The target is ribosomal RNA large subunit methyltransferase H from Acidiphilium cryptum.

Target sequence: MTAPGARLRIIAIGRDSKGPEADLVARYAARLQPRPEVVALPDGTGSPAEIKRREADAILRRLAAEDLVIALDLGGKAPDSAAFAAMLASWRETSRPLAFVIGGAEGLERRIIERADAVLSLGNLTLPHLLARAVLAEQLYRAQCILAGHPYHRAGRP

Starting minibinder sequence: GYEFIFPFDKDKMKKYIKNNPDFKKSKGVYILILPDAPMVVILEGNNVRVKPVDYKIDPDHVELRFLLIAHFFEEIAKKQ

Predicted structure:
Amino acid sequence: MTAPGARLRIIAIGRDSKGPEADLVARYAARLQPRPEVVALPDGTGSPAEIKRREADAILRRLAAEDLVIALDLGGKAPDSAAFAAMLASWRETSRPLAFVIGGAEGLERRIIERADAVLSLGNLTLPHLLARAVLAEQLYRAQCILAGHPYHRAGRP
Amino acid sequence: GYEFIFPFDKDKMKKYIKNNPDFKKSKGVYILILPDAPMVVILEGNNVRVKPVDYKIDPDHVELRFLLIAHFFEEIAKKQ
């Protein structure tokens, strides 16, 4: 018997809805150890600036000082799968709870980026919020498989 | 199975395939070359049919690829 790892959360703007994207997020989440908590927060309202501010307020209320915060943003690093797996291993070694943060349609306000311990990119495409969560969940599972030596990830490509 | 069918304008799809190096023609169909998930793409009237070349690919990863492909083609259709 081993001690469970520090908790992992995916804090994302956009309410859950039924559909294949949400089902896929759930299936990947169930394959992760520890199983992540998905925290879905409502979209902000108002002007674009008000939306960003209100969404950041809601995200910040869910974060504690000890959390290791990973923000997903177009300006972030775009690691390959092996590099991401190494990052995940390093973050887990801190024993801090991990919080991956995904913004809404207006993006993340500067306060979230400034709070983040790391800023990553899923690529340069705008994705619907549930699809972005599915991509993150798959990437986390892929990283887990790399660290465990599981054959899901095919090594050896340039 | 692992099959995804969606409506799409045939002429727009042919134009996209012609101009995208990730596609190649093989055995009378189109192959979309993706890392770890190559897909067979078949144009049938006003539909596009997509299925994996290799059934050893993780089923959840195949579904994620289908959803990404559907979103991508939806964006192309909007561009007229």
């Amino acid at each position: 018997m081993t001690a469970p790892g520090a908790r992992l959360r995916i804090i994302a703007i956009g309410r859950d809805s039924k559909g294949p994207e949400a089902d896929l997020v759930a299936r990947y989440a169930a394959r992760l150890q520890p199983r992540p908590e998905v925290v879905a927060l409502p979209d902000g309202t108002g002007s674009p600036a008000e939306i960003k501010r209100r969404e950041a307020d809601a995200i910040l209320r869910r974060l504690a000082a000890e959390d290791l915060v990973i923000a997903l943003d177009l300006g972030g690093k775009a690691p390959d799968s092996a590099a991401f797996a190494a990052m995940l291993a390093s973050w887990r070694e801190t024993s801090r709870p991990l919080a991956f943060v995904i913004g809404g349609a207006e993006g993340l306000e500067r306060r979230i980026i400034e709070r983040a311990d790391a800023v990553l990119s899923l690529g340069n495409l705008t994705l619907p919020h549930l699809l972005a969560r599915a991509v993150l969940a798959e990437q986390l599972y892929r990283a887990q498989c790399i660290l465990a030596g599981h054959p899901y990830h095919r090594a050896g490509r340039p | 199975g692992y099959e995804f069918i969606f409506p799409f304008d045939k002429d727009k799809m042919k134009k996209y395939i012609k101009n995208n190096p990730d596609f190649k023609k093989s055995k009378g169909v189109y192959i979309l070359i993706l890392p770890d998930a190559p897909m067979v793409v078949i144009l049938e009237g006003n539909n596009v049919r997509v299925k994996p070349v290799d059934y050893k690919i993780d089923p959840d990863h195949v579904e994620l690829r289908f959803l990404l492909i559907a979103h991508f083609f939806e964006e192309i259709a909007k561009k007229q």

All the structures and binding effects described here are predicted by computation, and none has been measured.

Does the variant with binder mutations Asp36 to Tyr and Tyr55 to Pro lose affinity for the target? Both sit in loops, where Asp36 forms a salt bridge with target Arg142 and Tyr55 makes no lasting contact. No, it is predicted to gain affinity. Tyr36 lies against target Arg142, His153 and Arg157, while Pro55 stays off the interface. A broad aromatic ring may suit these flat side chains better than a lone charge does, though proline could also help by stiffening its loop. Both mutations carry forward into the best design so far.

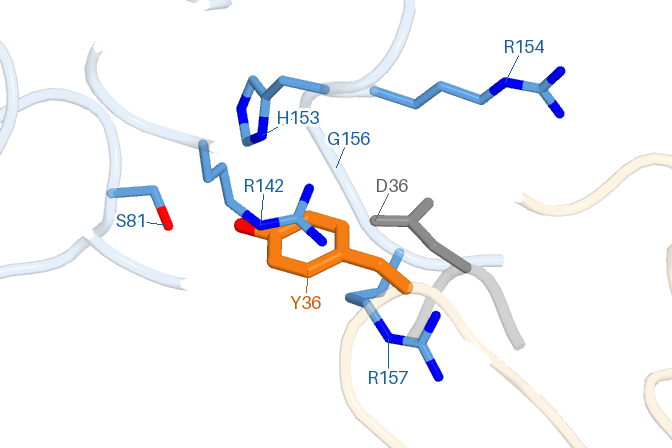
Binder Asp36 to Tyr, with the old side chain gray, the new one orange, and target residues including Arg142, His153 and Arg157 blue. In every panel, a dashed line is a polar contact in that particular model; the description keeps to bonds found in a majority of the models.

Would Tyr36 to Phe with Asp54 to His be an affinity-maturing change? Tyr36 rests on target Arg142, His153 and Arg157, while binder Asp54, initially paired with target Arg154, now has no regular partner. No, predicted affinity erodes. Phe36 moves onto target Val135 and Gln139, its backbone hydrogen bonding to Arg142. Binder His54 meets target Arg157, and binder Pro35 reaches target Leu122. The tyrosine hydroxyl may help position the ring, or His54 may displace it.

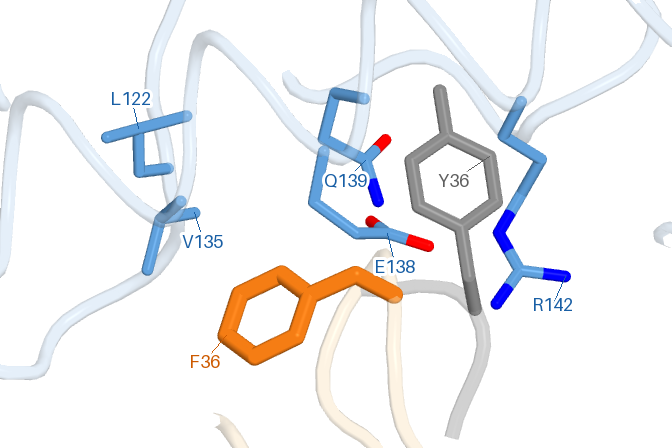
Tyr36 to Phe near target Val135, Gln139 and Arg142, with the old binder overlaid on the new pose.

Tighter or looser binding after Tyr36 to Asp, Ala37 to Leu and His61 to Asp? Tyr36 covers the target's Arg142 patch, and Ala37 is off the interface. His61, in the binder's second helix, touches target Glu138 and Tyr152 and hydrogen bonds through its backbone to Tyr28. Much looser, by prediction. Both new aspartates pair with target Arg142 and Leu37 finds no partner, but Asp61 also sits near target Glu138. That repulsion and the loss of the tyrosine ring probably outweigh the salt bridges.

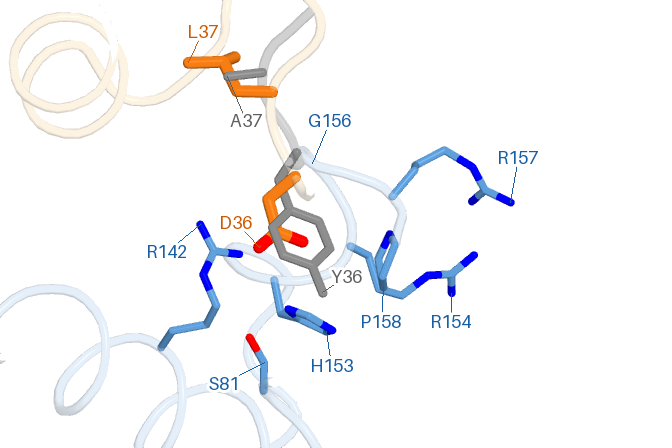
Tyr36 to Asp and Ala37 to Leu, beside target Arg142, His153 and Arg157.

Would a variant with Tyr36 to Asp and Asp60 to Tyr outcompete the best design so far? Tyr36 lies on the Arg142 patch, and Asp60, in the second helix, nestles against target Leu24 and Tyr28 while pairing with Arg27 and Arg31. No, it is expected to lose by a wide margin. Asp36 pairs with target Arg157. Tyr60 keeps its neighbors but cannot form salt bridges, and binder His61 slips off target Glu138. Removing an acid from between two arginines is a likely cost, though it cannot be separated from the change at 36.

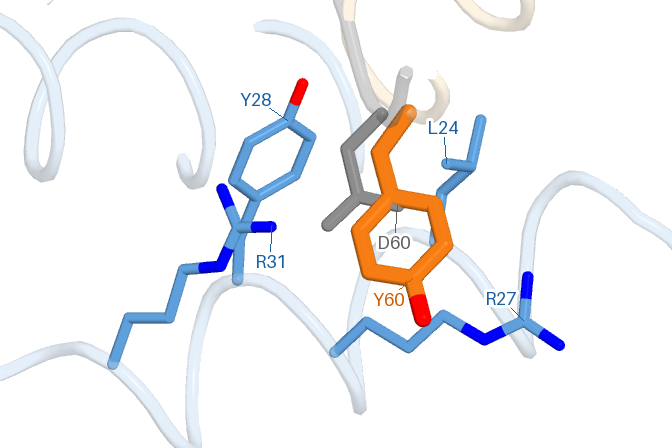
Asp60 to Tyr among target Leu24, Arg27, Tyr28 and Arg31.

Does the variant with His61 to Ala, Glu63 to Leu and Phe72 to Asn lose affinity? Along the second helix, His61 touches target Glu138 and Tyr152, Glu63 pairs with target Arg27, and Phe72 has no stable contact. Yes, modelled affinity is lost. Ala61 no longer reaches Glu138, Leu63 trades the salt bridge for contact with target Leu24, and Asn72 meets target Leu125. Binder His71 also hydrogen bonds to the backbone of target Thr126, but the new contacts seem not to repay the lost ones.

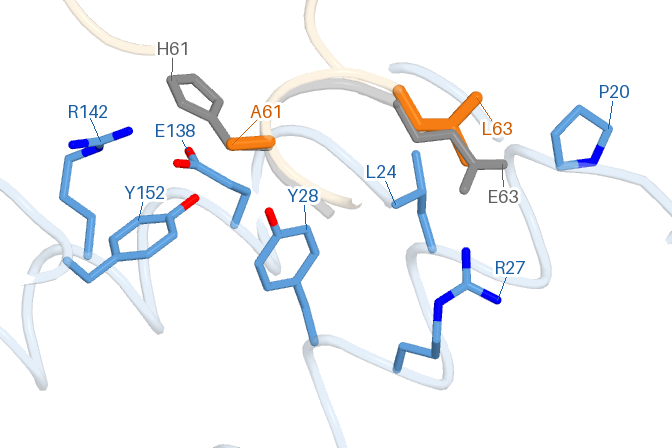
His61 to Ala and Glu63 to Leu, with target Leu24, Arg27, Glu138 and Tyr152.

Would Asp60 to Ile, Leu67 to Val and Leu68 to Val mature affinity? Asp60 bridges target Arg27 and Arg31. Farther along the helix, Leu67 touches target Pro20 and Glu21, and Leu68 fits against target Leu127, Leu131 and Val135. No, computed affinity erodes sharply. The binder shifts, Ile60 makes neither salt bridge, and both valines touch only target Leu131. Valine is shorter than leucine and less comfortable in a helix, so poorer packing probably compounds the lost charge.

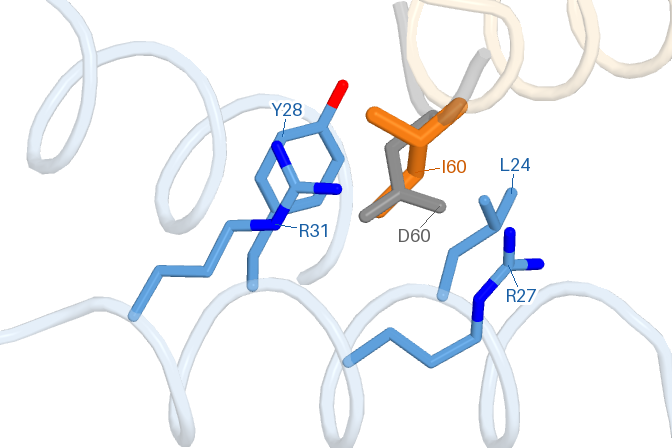
Asp60 to Ile beside target Arg27, Tyr28 and Arg31.

Tighter or looser binding after Ile33 to Leu and Asp54 to Leu? Neither loop residue holds a consistent contact with the target. Looser, in the prediction. Leu33 stays clear, while Leu54 settles on target Gly156, Arg157 and Pro158, and binder Pro21 and Asp22 reach target Asn124. Meanwhile, binder Tyr36 leaves its patch. As with histidine at 54, a new contact near Arg157 may come at the expense of a more useful one at 36.

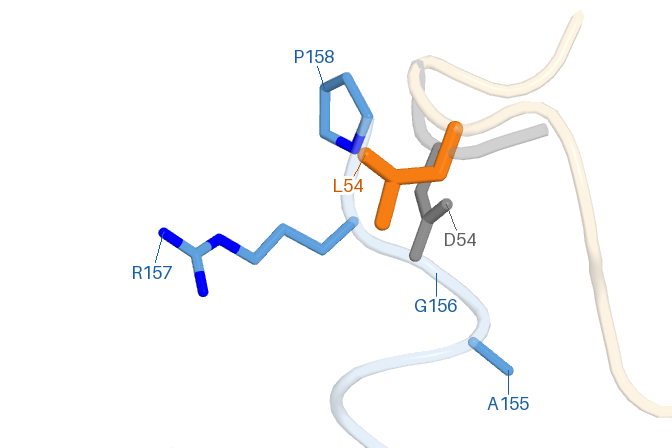
Asp54 to Leu near target Gly156, Arg157 and Pro158, with the old binder superimposed on the new pose.

Would a variant with Lys25 to Glu, Ile42 to Thr and Phe72 to Gln outcompete the best design so far? These residues sit in the binder's second strand, fourth strand and second helix, respectively, and none reliably touches the target. Yes, the prediction is that it would. The new side chains also stay off the target, so their contacts do not explain the gain. The effect may be indirect: binder Tyr36 now rests on target Ser81, Arg142, His153 and Gly156, and binder His61 hydrogen bonds to Arg142. All three mutations join the best design so far.

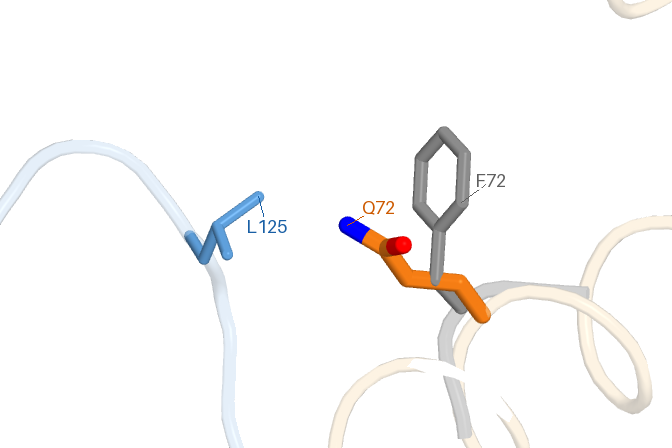
Phe72 to Gln, shown with target Leu125.

Does the variant with Tyr36 to Asp and His61 to Phe lose affinity? Tyr36 occupies the patch just described, and His61 touches target Glu138 and Tyr152 while hydrogen bonding to Arg142. Yes, predicted affinity falls. Asp36 only grazes target Arg157 and Pro158. Phe61 preserves the histidine's packing but has no polar ring atom to offer Arg142. Either loss could account for the decline.

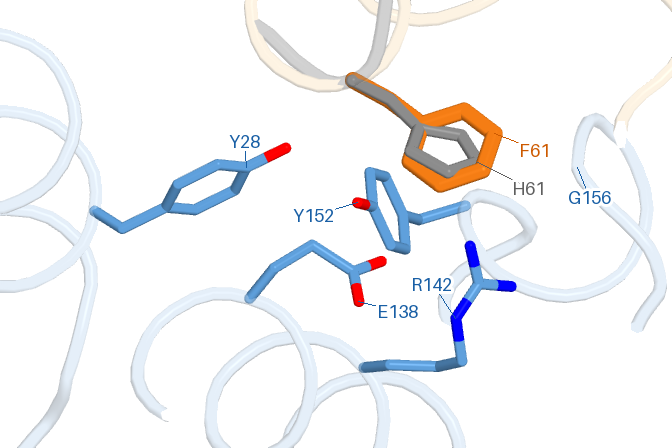
His61 to Phe among target Tyr28, Glu138, Arg142 and Tyr152.

Would Lys56 to Ser with Glu63 to Leu count as affinity maturation? Lys56 is a loop residue with no regular target partner, and Glu63 forms a salt bridge with target Arg27. No, modelled affinity drops steeply. Ser56 remains uninvolved, and Leu63 again turns to target Leu24. Binder Tyr36 also loses target Arg142 and His153, and binder His61 loses target Glu138. The acid at 63 may help hold the whole binder in register, although an effect of Ser56 cannot be excluded.

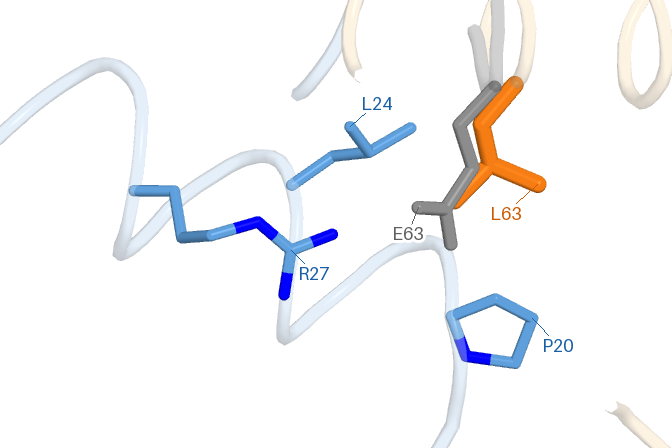
Glu63 to Leu beside target Pro20, Leu24 and Arg27.

Tighter or looser binding after Phe4 to Tyr, Asn19 to Glu and His61 to Ala? Phe4 in the first strand and Asn19 in the first helix are outside the interface, whereas His61 engages target Tyr28, Glu138, Arg142 and Tyr152. Looser, as computed. Tyr4 and Glu19 add no contacts. Ala61 keeps Tyr152 and the backbone bond to Tyr28 but gives up the others, which is the likeliest cost. Binder Arg65 now pairs with target Glu138, though it also approaches the positive Arg142.

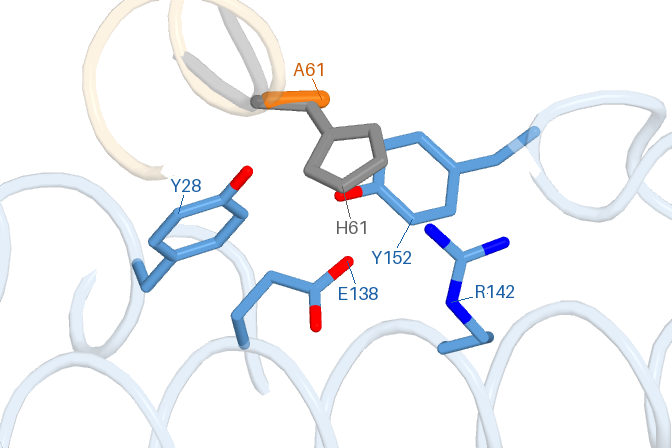
His61 to Ala with target Tyr28, Glu138, Arg142 and Tyr152.

Would a variant with Asp60 to His, Glu63 to Pro and Leu64 to Ile outcompete the best design so far? Both acids pair with target Arg27, Asp60 also holds Arg31, and Leu64 sits among target Leu24, Ala134, Val135 and Glu138. No, it is predicted to fall far behind. No reliable bound arrangement emerges, so its contacts are unknown. Removing two acids, putting proline in a helix and reshaping a packed leucine could each contribute.

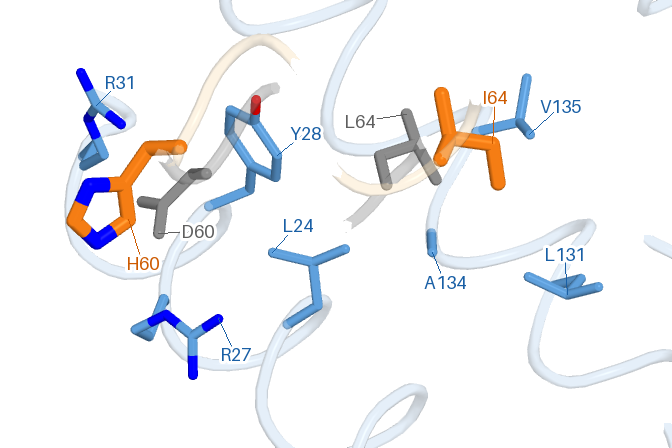
Asp60 to His and Leu64 to Ile near target Arg27, Arg31 and Val135, with the variant placed on the earlier design's pose.

Does the variant with Val40 to Ala, His61 to Ala and Glu63 to Leu lose affinity? Val40, in the fourth strand, has no target partner, His61 reaches target Glu138, Arg142 and Tyr152, and Glu63 pairs with target Arg27. Yes, a large loss is predicted. Ala61 retains only its backbone bond to target Tyr28, and Leu63 exchanges Arg27 for target Leu24. The same pair cost less alongside Phe72 to Asn in an earlier background, so Ala40, though off the interface, may add to the harm by loosening the fold.

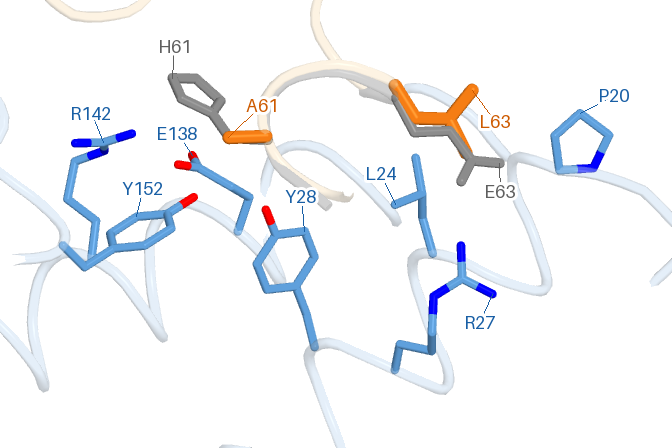
His61 to Ala and Glu63 to Leu, near target Leu24, Arg27, Tyr28 and Glu138.

Would Pro35 to Ala, Asp58 to Thr and Leu64 to Met be affinity-maturing? In the binder's loops, Pro35 makes no persistent contact, while Asp58 pairs with target Arg31 and leans on Tyr152. Leu64 occupies the site around target Ala134 and Val135. No, predicted affinity erodes severely. The binder cannot be placed with confidence. Threonine lacks the charge to pair with Arg31, and flexible methionine may fit the leucine's site less snugly.

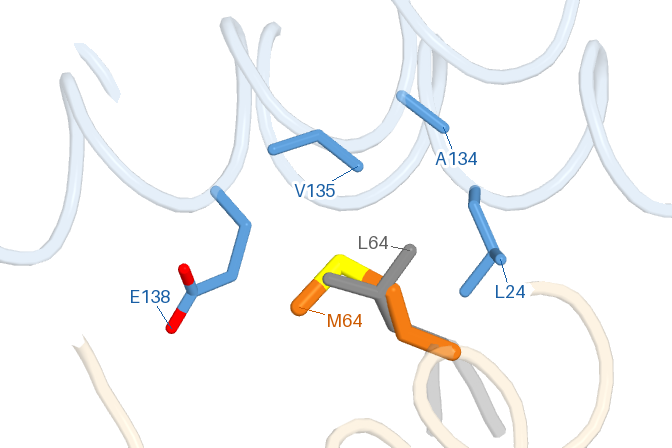
Leu64 to Met among target Leu24, Ala134, Val135 and Glu138.

Tighter or looser binding after Asp58 to Pro, Leu64 to Ile and Leu68 to Ile? Asp58 pairs with target Arg31, and the two leucines cover a largely hydrophobic stretch that includes target Leu24, Leu127, Leu131 and Val135. Far looser, by prediction, with no dependable pose to inspect. Proline removes the charge at 58. Isoleucine is as greasy as leucine but branches closer to the backbone, which may spoil the fit of this helix face.

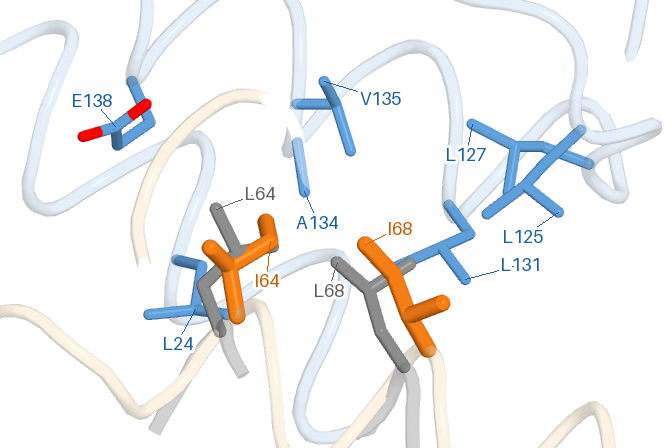
Leu64 to Ile and Leu68 to Ile, with target Leu24, Leu127, Leu131 and Val135.

Would a variant with Asp58 to Arg, Asp60 to Thr and Glu63 to Asp outcompete the best design so far? Together, these three acids hold target Arg27 and Arg31. No, it is expected to lose heavily, and its position on the target is unresolved. One charge is reversed, one is removed and one is put on a shorter side chain. This suggests that the acidic cluster matters, without showing which member matters most.

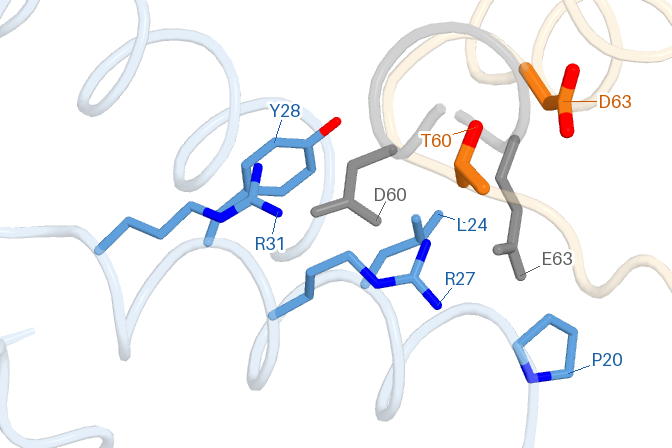
Asp60 to Thr and Glu63 to Asp beside target Arg27, Tyr28 and Arg31.

Does the variant with Asp54 to Lys, Asp58 to Ser and Leu64 to Met lose affinity? Asp54 has no settled partner, Asp58 touches target Arg31 and Tyr152, and Leu64 lies against target Leu24, Ala134, Val135 and Glu138. Yes, computed affinity falls greatly, and no trustworthy complex is obtained. Besides altering the packing at 64, these mutations remove two acids and add a base, which probably suits an arginine-rich surface poorly.

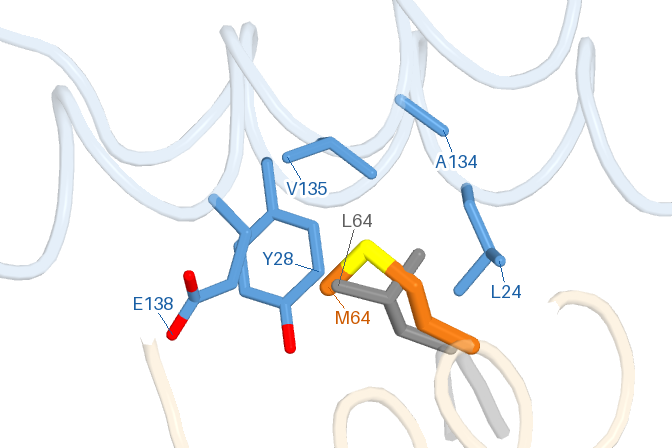
Leu64 to Met near target Leu24, Tyr28, Ala134 and Val135.

Would Asp58 to Ile, Leu64 to Ile and Leu67 to Tyr mature affinity? Asp58 pairs with target Arg31, Leu64 sits by target Ala134 and Val135, and Leu67 meets target Pro20 and Glu21. No, modelled affinity erodes badly. The pose is too uncertain to assign contacts. The missing acid, the altered branching at 64 and a bulky ring at 67 are all plausible causes.

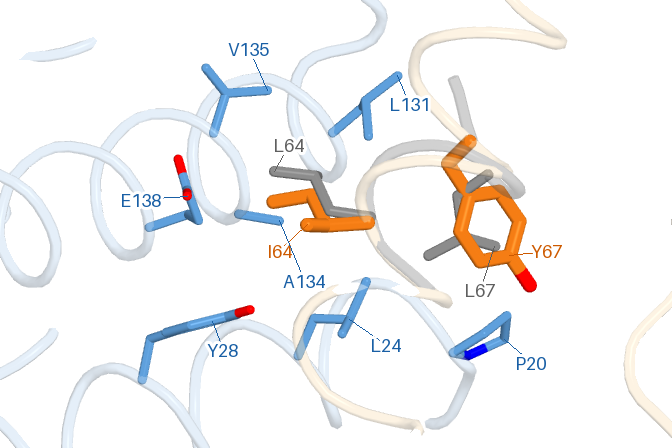
Leu64 to Ile and Leu67 to Tyr, with target Pro20, Leu24, Leu131 and Val135.

Tighter or looser binding after Tyr36 to Asp, His61 to Leu and Gln72 to Glu? Tyr36 covers target Ser81, Arg142, His153 and Gly156, His61 engages target Glu138, Arg142 and Tyr152, and Gln72 is off the interface. Looser, according to the prediction. Asp36 pairs with Arg142 but lies near the negative Glu138. Leu61 keeps Glu138 while losing Tyr152 and the hydrogen bond to Arg142, and Glu72 finds no partner. Again, a salt bridge seems a poor exchange for what the two rings provide.

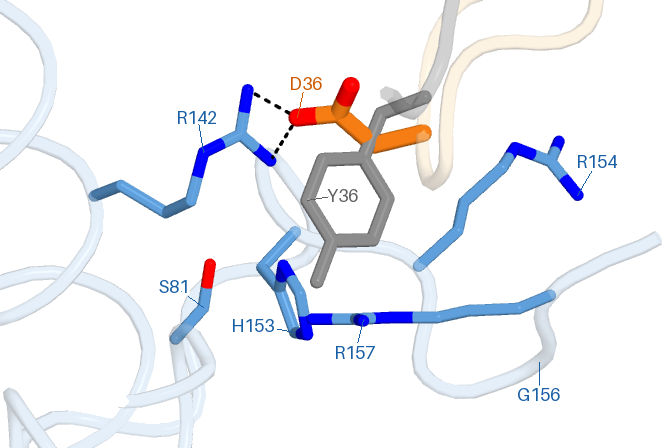
Tyr36 to Asp beside target Ser81, Arg142, His153 and Gly156.

The best design overall carries Lys25 to Glu, Asp36 to Tyr, Ile42 to Thr, Tyr55 to Pro and Phe72 to Gln. It is predicted to bind far better than the starting design, and its interface is modelled with confidence.

Final sequence: GYEFIFPFDKDKMKKYIKNNPDFKESKGVYILILPYAPMVVTLEGNNVRVKPVDPKIDPDHVELRFLLIAHQFEEIAKKQ

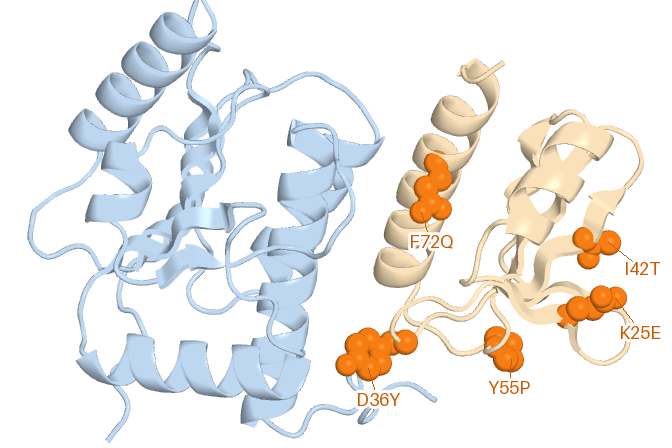
The whole final complex, with the target pale blue, the binder pale orange and the side chains that differ from the start as orange spheres.

Against this target, the predictions favor a helix with an acidic beginning and a hydrophobic face. Binder Asp58, Asp60 and Glu63 pair with target Arg27 and Arg31. Binder Leu64 and Leu68 cover the surface around target Leu24, Leu131 and Val135, flanked by Leu67 on target Pro20 and Glu21 and by His71 on target Pro128 and Leu131. Position 61 appears to suit histidine, which can both pack and hydrogen bond beside target Glu138, Arg142 and Tyr152. Loop position 36 does best with tyrosine lying across target Arg142 and His153.

These preferences are inferred from mutations made in groups. With that caution, the predictions argue against removing the acids at 58, 60 and 63, exchanging the interface leucines even for similar side chains, placing an acid near target Glu138, or adding contacts at 54 that may draw Tyr36 off its patch. They leave more room for change at positions that do not touch the target, such as 25, 42, 55 and 72.